Designing an antibody Fv against a Cardiobacterium antiterminator Q family protein

This site mixes exposed aromatic and aliphatic side chains with charges of both signs, spread over helices and their adjoining loops. A binder has to cover the greasy parts while giving partners to the polar groups it buries. The target is an antiterminator Q family protein from Cardiobacterium, and the binder is an antibody Fv. All structures and binding effects here are computed predictions, not experimental measurements.

Target sequence: MSDYLDIENLLLRYGRWVRSGDGRVGYPRCAAFAAAIPAVIPDDAVADMADSEGERVGRAMQALKSVNGEAHKALVVRFVYGVTDDTTAGRQFGMGSRGKVWRLRQQGYHWLSGYFCAAEIS

Starting design: VH: EVQLVESGGGLVQPGGSLRLSCAASGFSLSNLDAHWVRQAPGKGLEWVASIFKRLFLDSYADSVKGRFTISADTSKNTAYLQMNSLRAEDTAVYYCARVRWVEDPTEPGRYNTKDYWGQGTLVTVSS VL: DIQMTQSPSSLSASVGDRVTITCRASQSIRNSLAWYQQKPGKAPKLLIYSASTLESGVPSRFSGSRSGTDFTLTISSLQPEDFATYYCQQDFTFLVTFGQGTKVEIK

Numbering is sequential along each chain, with no antibody numbering scheme. Binder residues always carry VH or VL, and unprefixed residues belong to the target. Each candidate is made from, and compared with, the best design so far.

The first candidate, VH R100Q + VL T93V, ranks far worse. In the starting design, VH R100 in CDR-H3 lies against R24, while VL T93 in CDR-L3 only grazes Y81, Q92 and F93. The variant cannot be placed reliably, so there are no new contacts to explain the drop.

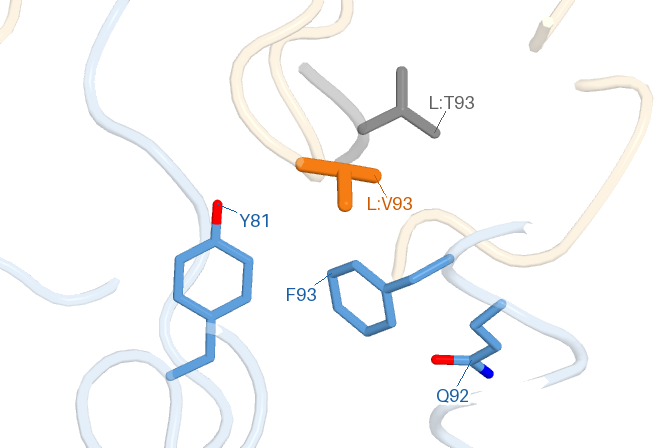
VL T93V near Y81, Q92 and F93, with the old side chain gray, the new one orange and target residues blue. Only one of the repeated predictions is pictured each time, with dashes for its possible hydrogen bonds; a bond that most other predictions lack is treated as absent in the text.

VH R54Y + VL S28Y is predicted to be very harmful. VH R54 in CDR-H2 forms a salt bridge with D51, rests on W17 and V18, and hydrogen bonds to Y14, S20 and the W17 backbone. VL S28 in CDR-L1 bonds to Q92 through its backbone. No dependable pose emerges. Losing the arginine's charge is a plausible cause, but so is the added bulk in CDR-L1.

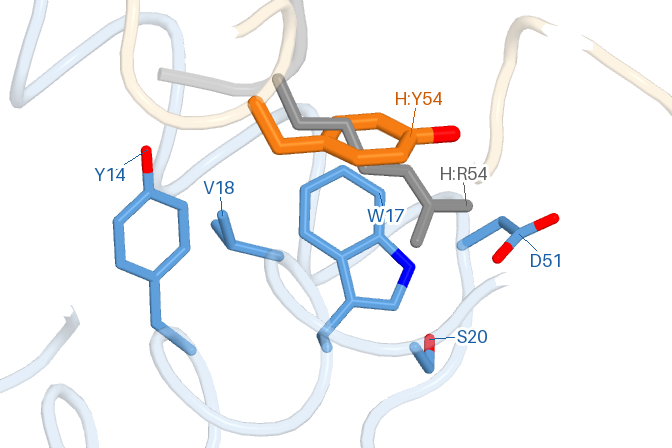
VH R54Y, overlaid on the earlier pose, beside W17, V18 and D51.

VH R54S + VH R98E ranks far worse, and its binding mode is uncertain. The original arginines pair with D51 and D22 respectively. Serine cannot replace a salt bridge, and glutamate would set one acid against another, so either substitution could be responsible.

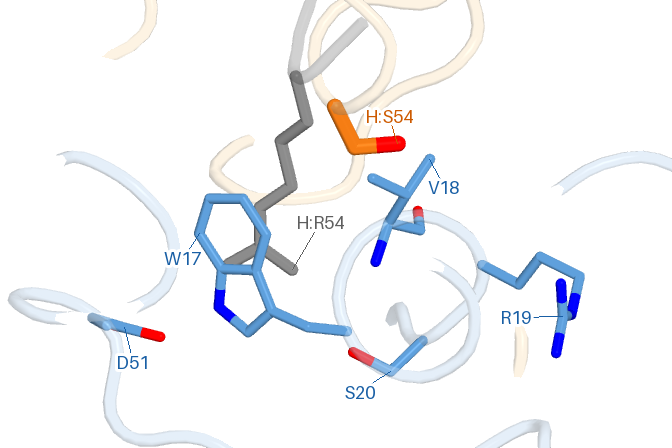
VH R54S, overlaid on the earlier pose, near W17, S20 and D51.

VH L32I + VH F52H + VH R54L is predicted to be strongly harmful, with no trustworthy pose. Neither VH L32 nor VH F52 contacts the target steadily. Suspicion therefore falls on replacing the arginine with a side chain that can neither pair with D51 nor hydrogen bond, although the other substitutions might reshape the loops.

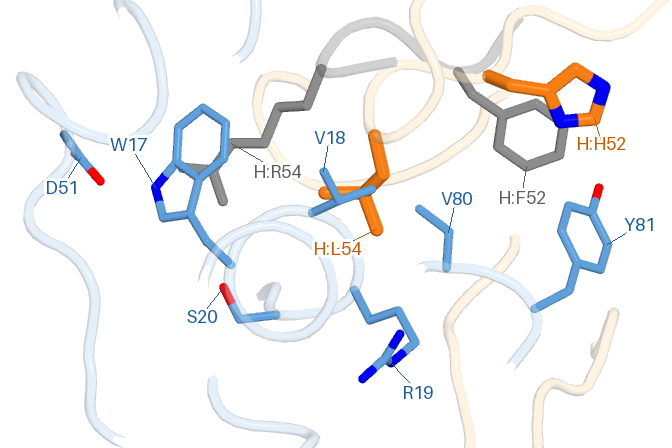
VH R54L and VH F52H, overlaid on the earlier pose, near W17, D51 and Y81.

VH P108G + VH G109N + VH R110Y ranks better and is carried forward. In CDR-H3, VH R110 pairs with D43 and bonds to the I41 backbone, but sits close to the positive R19. Tyrosine gives up those links, keeps the backbone hydrogen bond with Y81, and lies against R19, Y81 and G82. VH G108 loses the proline's contact with V40, and VH N109 stays peripheral.

Elsewhere, VH E103 no longer sits near the like-charged D43, VL Q27 gains a hydrogen bond to Q92, and VL T93 meets F93. Relief of charge repulsion is a reasonable inference, though no single substitution can take the credit.

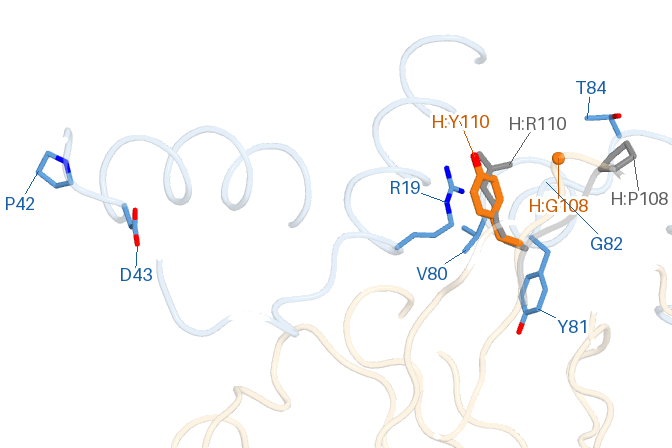
VH R110Y and VH P108G with R19, D43, Y81 and G82.

VH L55A + VH F56L is predicted to be helpful and becomes the best design so far. Alanine surrenders the leucine's packing against Y14, V18, V76 and V80, but its backbone bonds to H72. VH L56 touches M61 and Q62 where phenylalanine touches G58 and Q62, and the backbone bond to K65 survives. VH L57 gains Y81 while VL F94 loses V76. Smaller side chains may let CDR-H2 settle more comfortably against the helices.

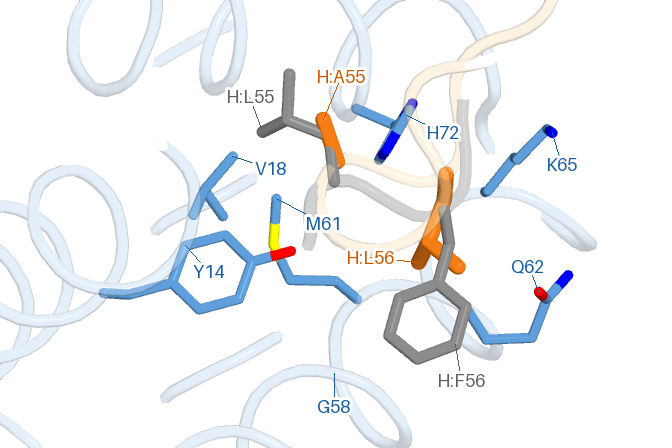
VH F56L and VH L55A near M61, Q62, K65 and H72.

VH F52L + VL F92H ranks about the same and is not adopted. Either residue at VH position 52 just brushes Y81. The histidine loses the phenylalanine's contact with T88 but adds a hydrogen bond to Q92, perhaps an even trade. VH L57 moves from Y81 to V76.

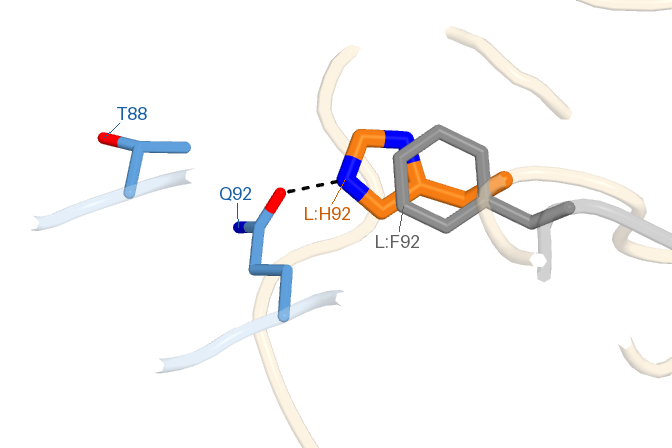
VL F92H beside T88 and Q92.

With VH D33F + VH R54W, the design ranks far worse. The pose shifts, and tryptophan lies against W17, E55 and G58. It retains the backbone bond to Y14 but loses the D51 salt bridge and the hydrogen bond to W17. VH F33, like the aspartate it replaces, hardly reaches the target. Aromatic packing seems a poor substitute for the arginine's polar network.

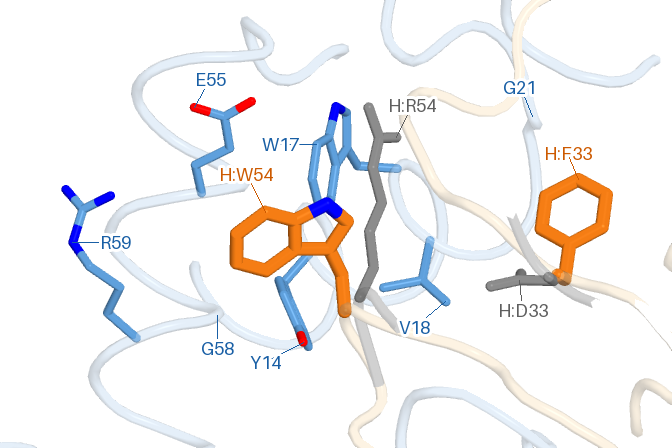
VH R54W and VH D33F near W17, V18, E55 and G58.

VH A55Q + VL F94V is predicted to be very harmful and yields no reliable complex. VL F94 normally nestles among K73, V77, Y81 and F93, a patch valine may be too short to span. Glutamine might also crowd the spot where the VH A55 backbone meets H72.

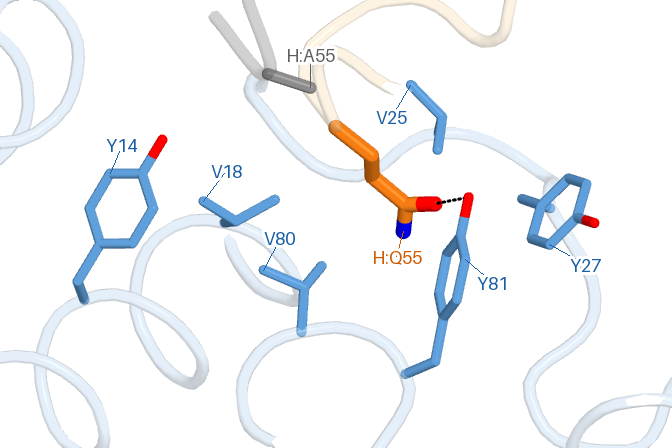
VH A55Q with Y14, V18, V80 and Y81.

VH D33P + VH Y110G ranks far worse, again without a credible pose. VH D33 only skims V18, whereas VH Y110 lies against R19 and Y81. Glycine removes that side chain and loosens the backbone, while proline restricts it, so altered loop shape is a possible cause at either position.

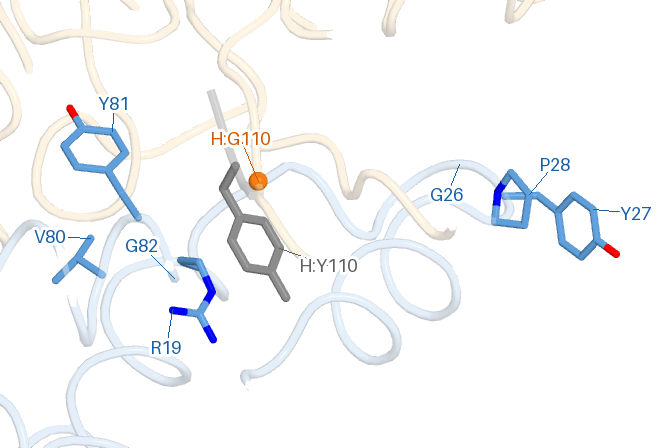
VH Y110G near R19, Y81 and G82.

VH R100N + VH E103M is predicted to be harmless but offers no advantage, so it is left behind. By now VH R100 has no steady contact, and asparagine merely grazes R24. Both glutamate and methionine stay at the fringe near P28. VH Y110 gains a hydrogen bond to D43 without an evident net benefit.

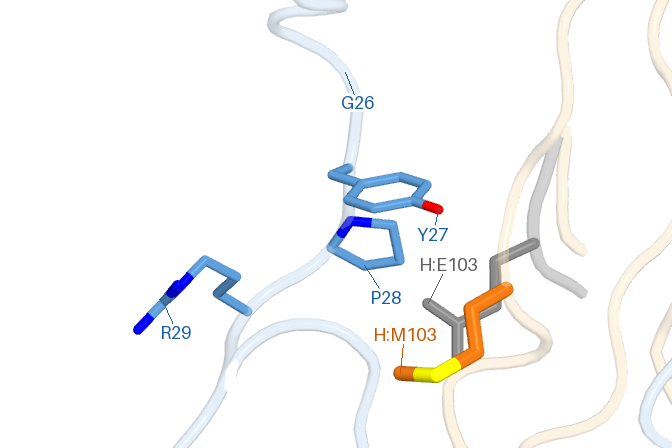
VH E103M beside Y27, P28 and R29.

VH W101Y + VH Y110V ranks worse. VH W101 spans R19, V80 and Y81, but the smaller tyrosine reaches only R19. Valine preserves the contacts of VH Y110, which points to the lost tryptophan surface as the likelier cost. VL S28 also loses its bond to Q92. A new salt bridge from VH E103 to R19 and a hydrogen bond from VH N112 to Y81 apparently fail to compensate.

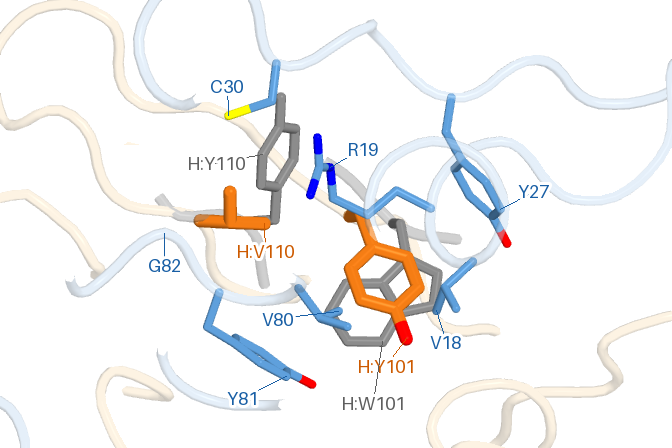
VH Y110V and VH W101Y with R19, V80 and Y81.

VH D58Y + VH R100M + VH E103D is predicted to be strongly harmful. Tyrosine loses the faint contact of VH D58 with K65, methionine meets R24, and VH D103 remains marginal. The pose shifts, separating VH A55 from H72, VH L56 from M61 and VL T93 from F93. Those indirect losses probably outweigh the new packing.

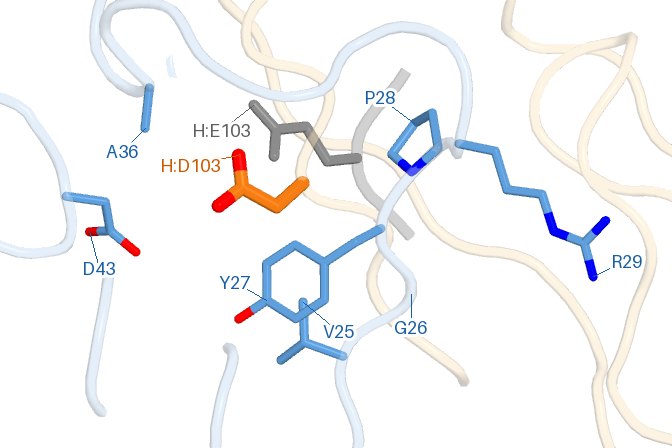
VH E103D near G26, Y27 and P28.

VH Y110A + VL F94H leaves the ranking essentially unchanged and is not kept. Even alanine touches R19 and Y81 and holds the backbone bond with Y81, suggesting that the tyrosine ring is dispensable. Histidine retains only F93 from the patch around VL F94. That loss may be offset as VH E103 pairs with R19 and VL F92 reaches V83.

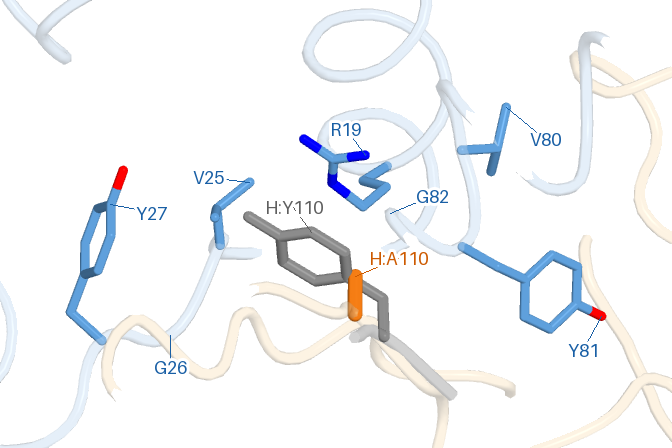
VH Y110A beside R19, Y81 and G82.

VH Y110L + VL F94P ranks far worse. Leucine keeps the tyrosine's contacts and adds P28. Proline retains only F93, but so does the tolerated histidine, so that alone is an incomplete explanation. Here VL T93 also loses F93 and VH A55 loses H72, possibly because proline distorts CDR-L3 or leucine alters the fit.

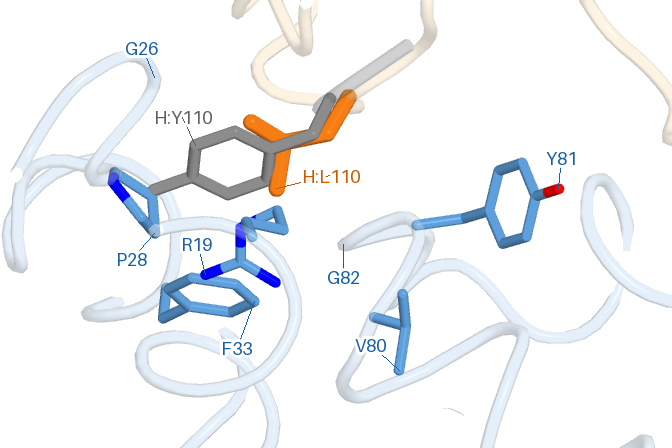
VH Y110L with R19, P28 and Y81.

VH A55S + VH Y110M is predicted to be very harmful. Serine maintains the backbone bond to H72 and adds V80, while methionine preserves the tyrosine's interactions and adds P28. The contacts do not explain this result.

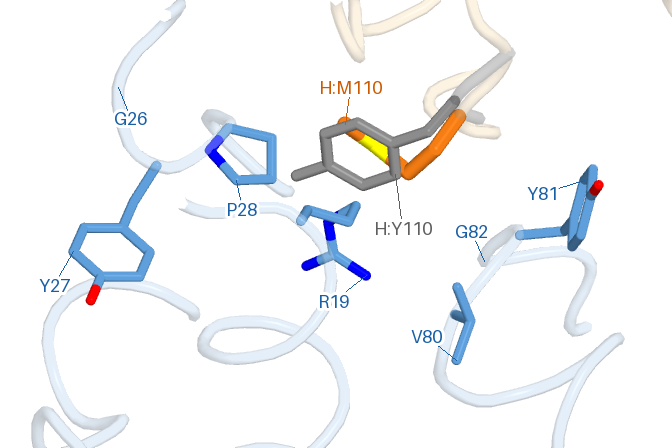
VH Y110M near R19, P28 and Y81.

VH D58E + VL D91S ranks better and is kept. VH D58 scarcely reaches K65, whereas glutamate, longer by a methylene, forms a salt bridge with it. Neither residue at VL position 91 contacts the target steadily. The new charge pair is the natural explanation, although removing the VL aspartate could help indirectly.

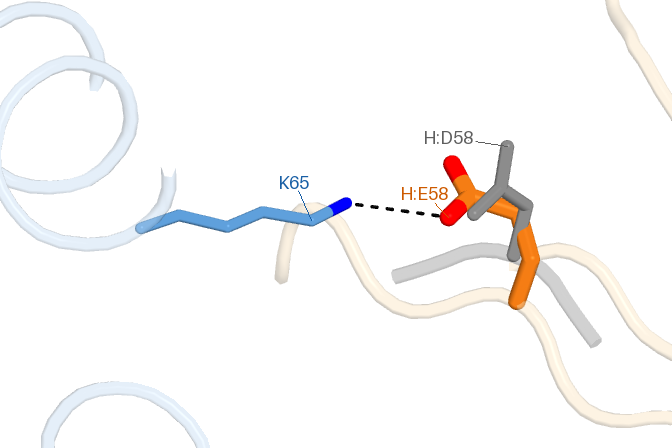
VH D58E beside K65.

This last candidate is the best overall and ranks far better than the start, with a confidently predicted interface. It carries VH L55A + VH F56L + VH D58E + VH P108G + VH G109N + VH R110Y + VL D91S.

Final design: VH: EVQLVESGGGLVQPGGSLRLSCAASGFSLSNLDAHWVRQAPGKGLEWVASIFKRALLESYADSVKGRFTISADTSKNTAYLQMNSLRAEDTAVYYCARVRWVEDPTEGNYYNTKDYWGQGTLVTVSS VL: DIQMTQSPSSLSASVGDRVTITCRASQSIRNSLAWYQQKPGKAPKLLIYSASTLESGVPSRFSGSRSGTDFTLTISSLQPEDFATYYCQQSFTFLVTFGQGTKVEIK

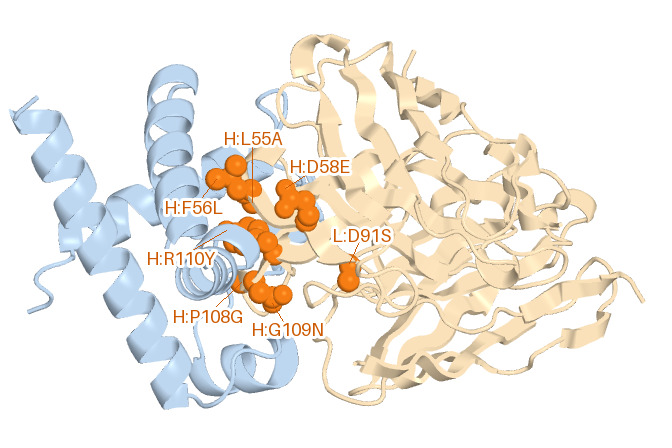
The whole final complex, with the target pale blue, the binder pale orange and side chains that differ from the start as orange spheres.

The predictions favor matched charges in CDR-H2: arginine at VH position 54 for D51 and the backbone around W17, and glutamate at VH position 58 to reach K65. Between them, they favor a small VH A55 and an aliphatic VH L56, whose backbones bond to H72 and K65. Around Y81, the preferred arrangement is the broad ring of VH W101 together with an uncharged VH residue 110 that keeps its backbone bond. Tyrosine and alanine both serve there, but neutrality alone is no guarantee. On the light chain, VL Q27 and VL S28 bond to Q92, while VL F92, VL T93 and VL F94 cover the surface around Q92 and F93, with histidine tolerated in place of either phenylalanine in the combinations tried.

The predictions disfavor candidates that replace VH R54, shrink VH W101, put a polar side chain at VH position 55, or remove the aromatic ring at VL position 94. Because every candidate combines substitutions, each of these single-position preferences remains an inference.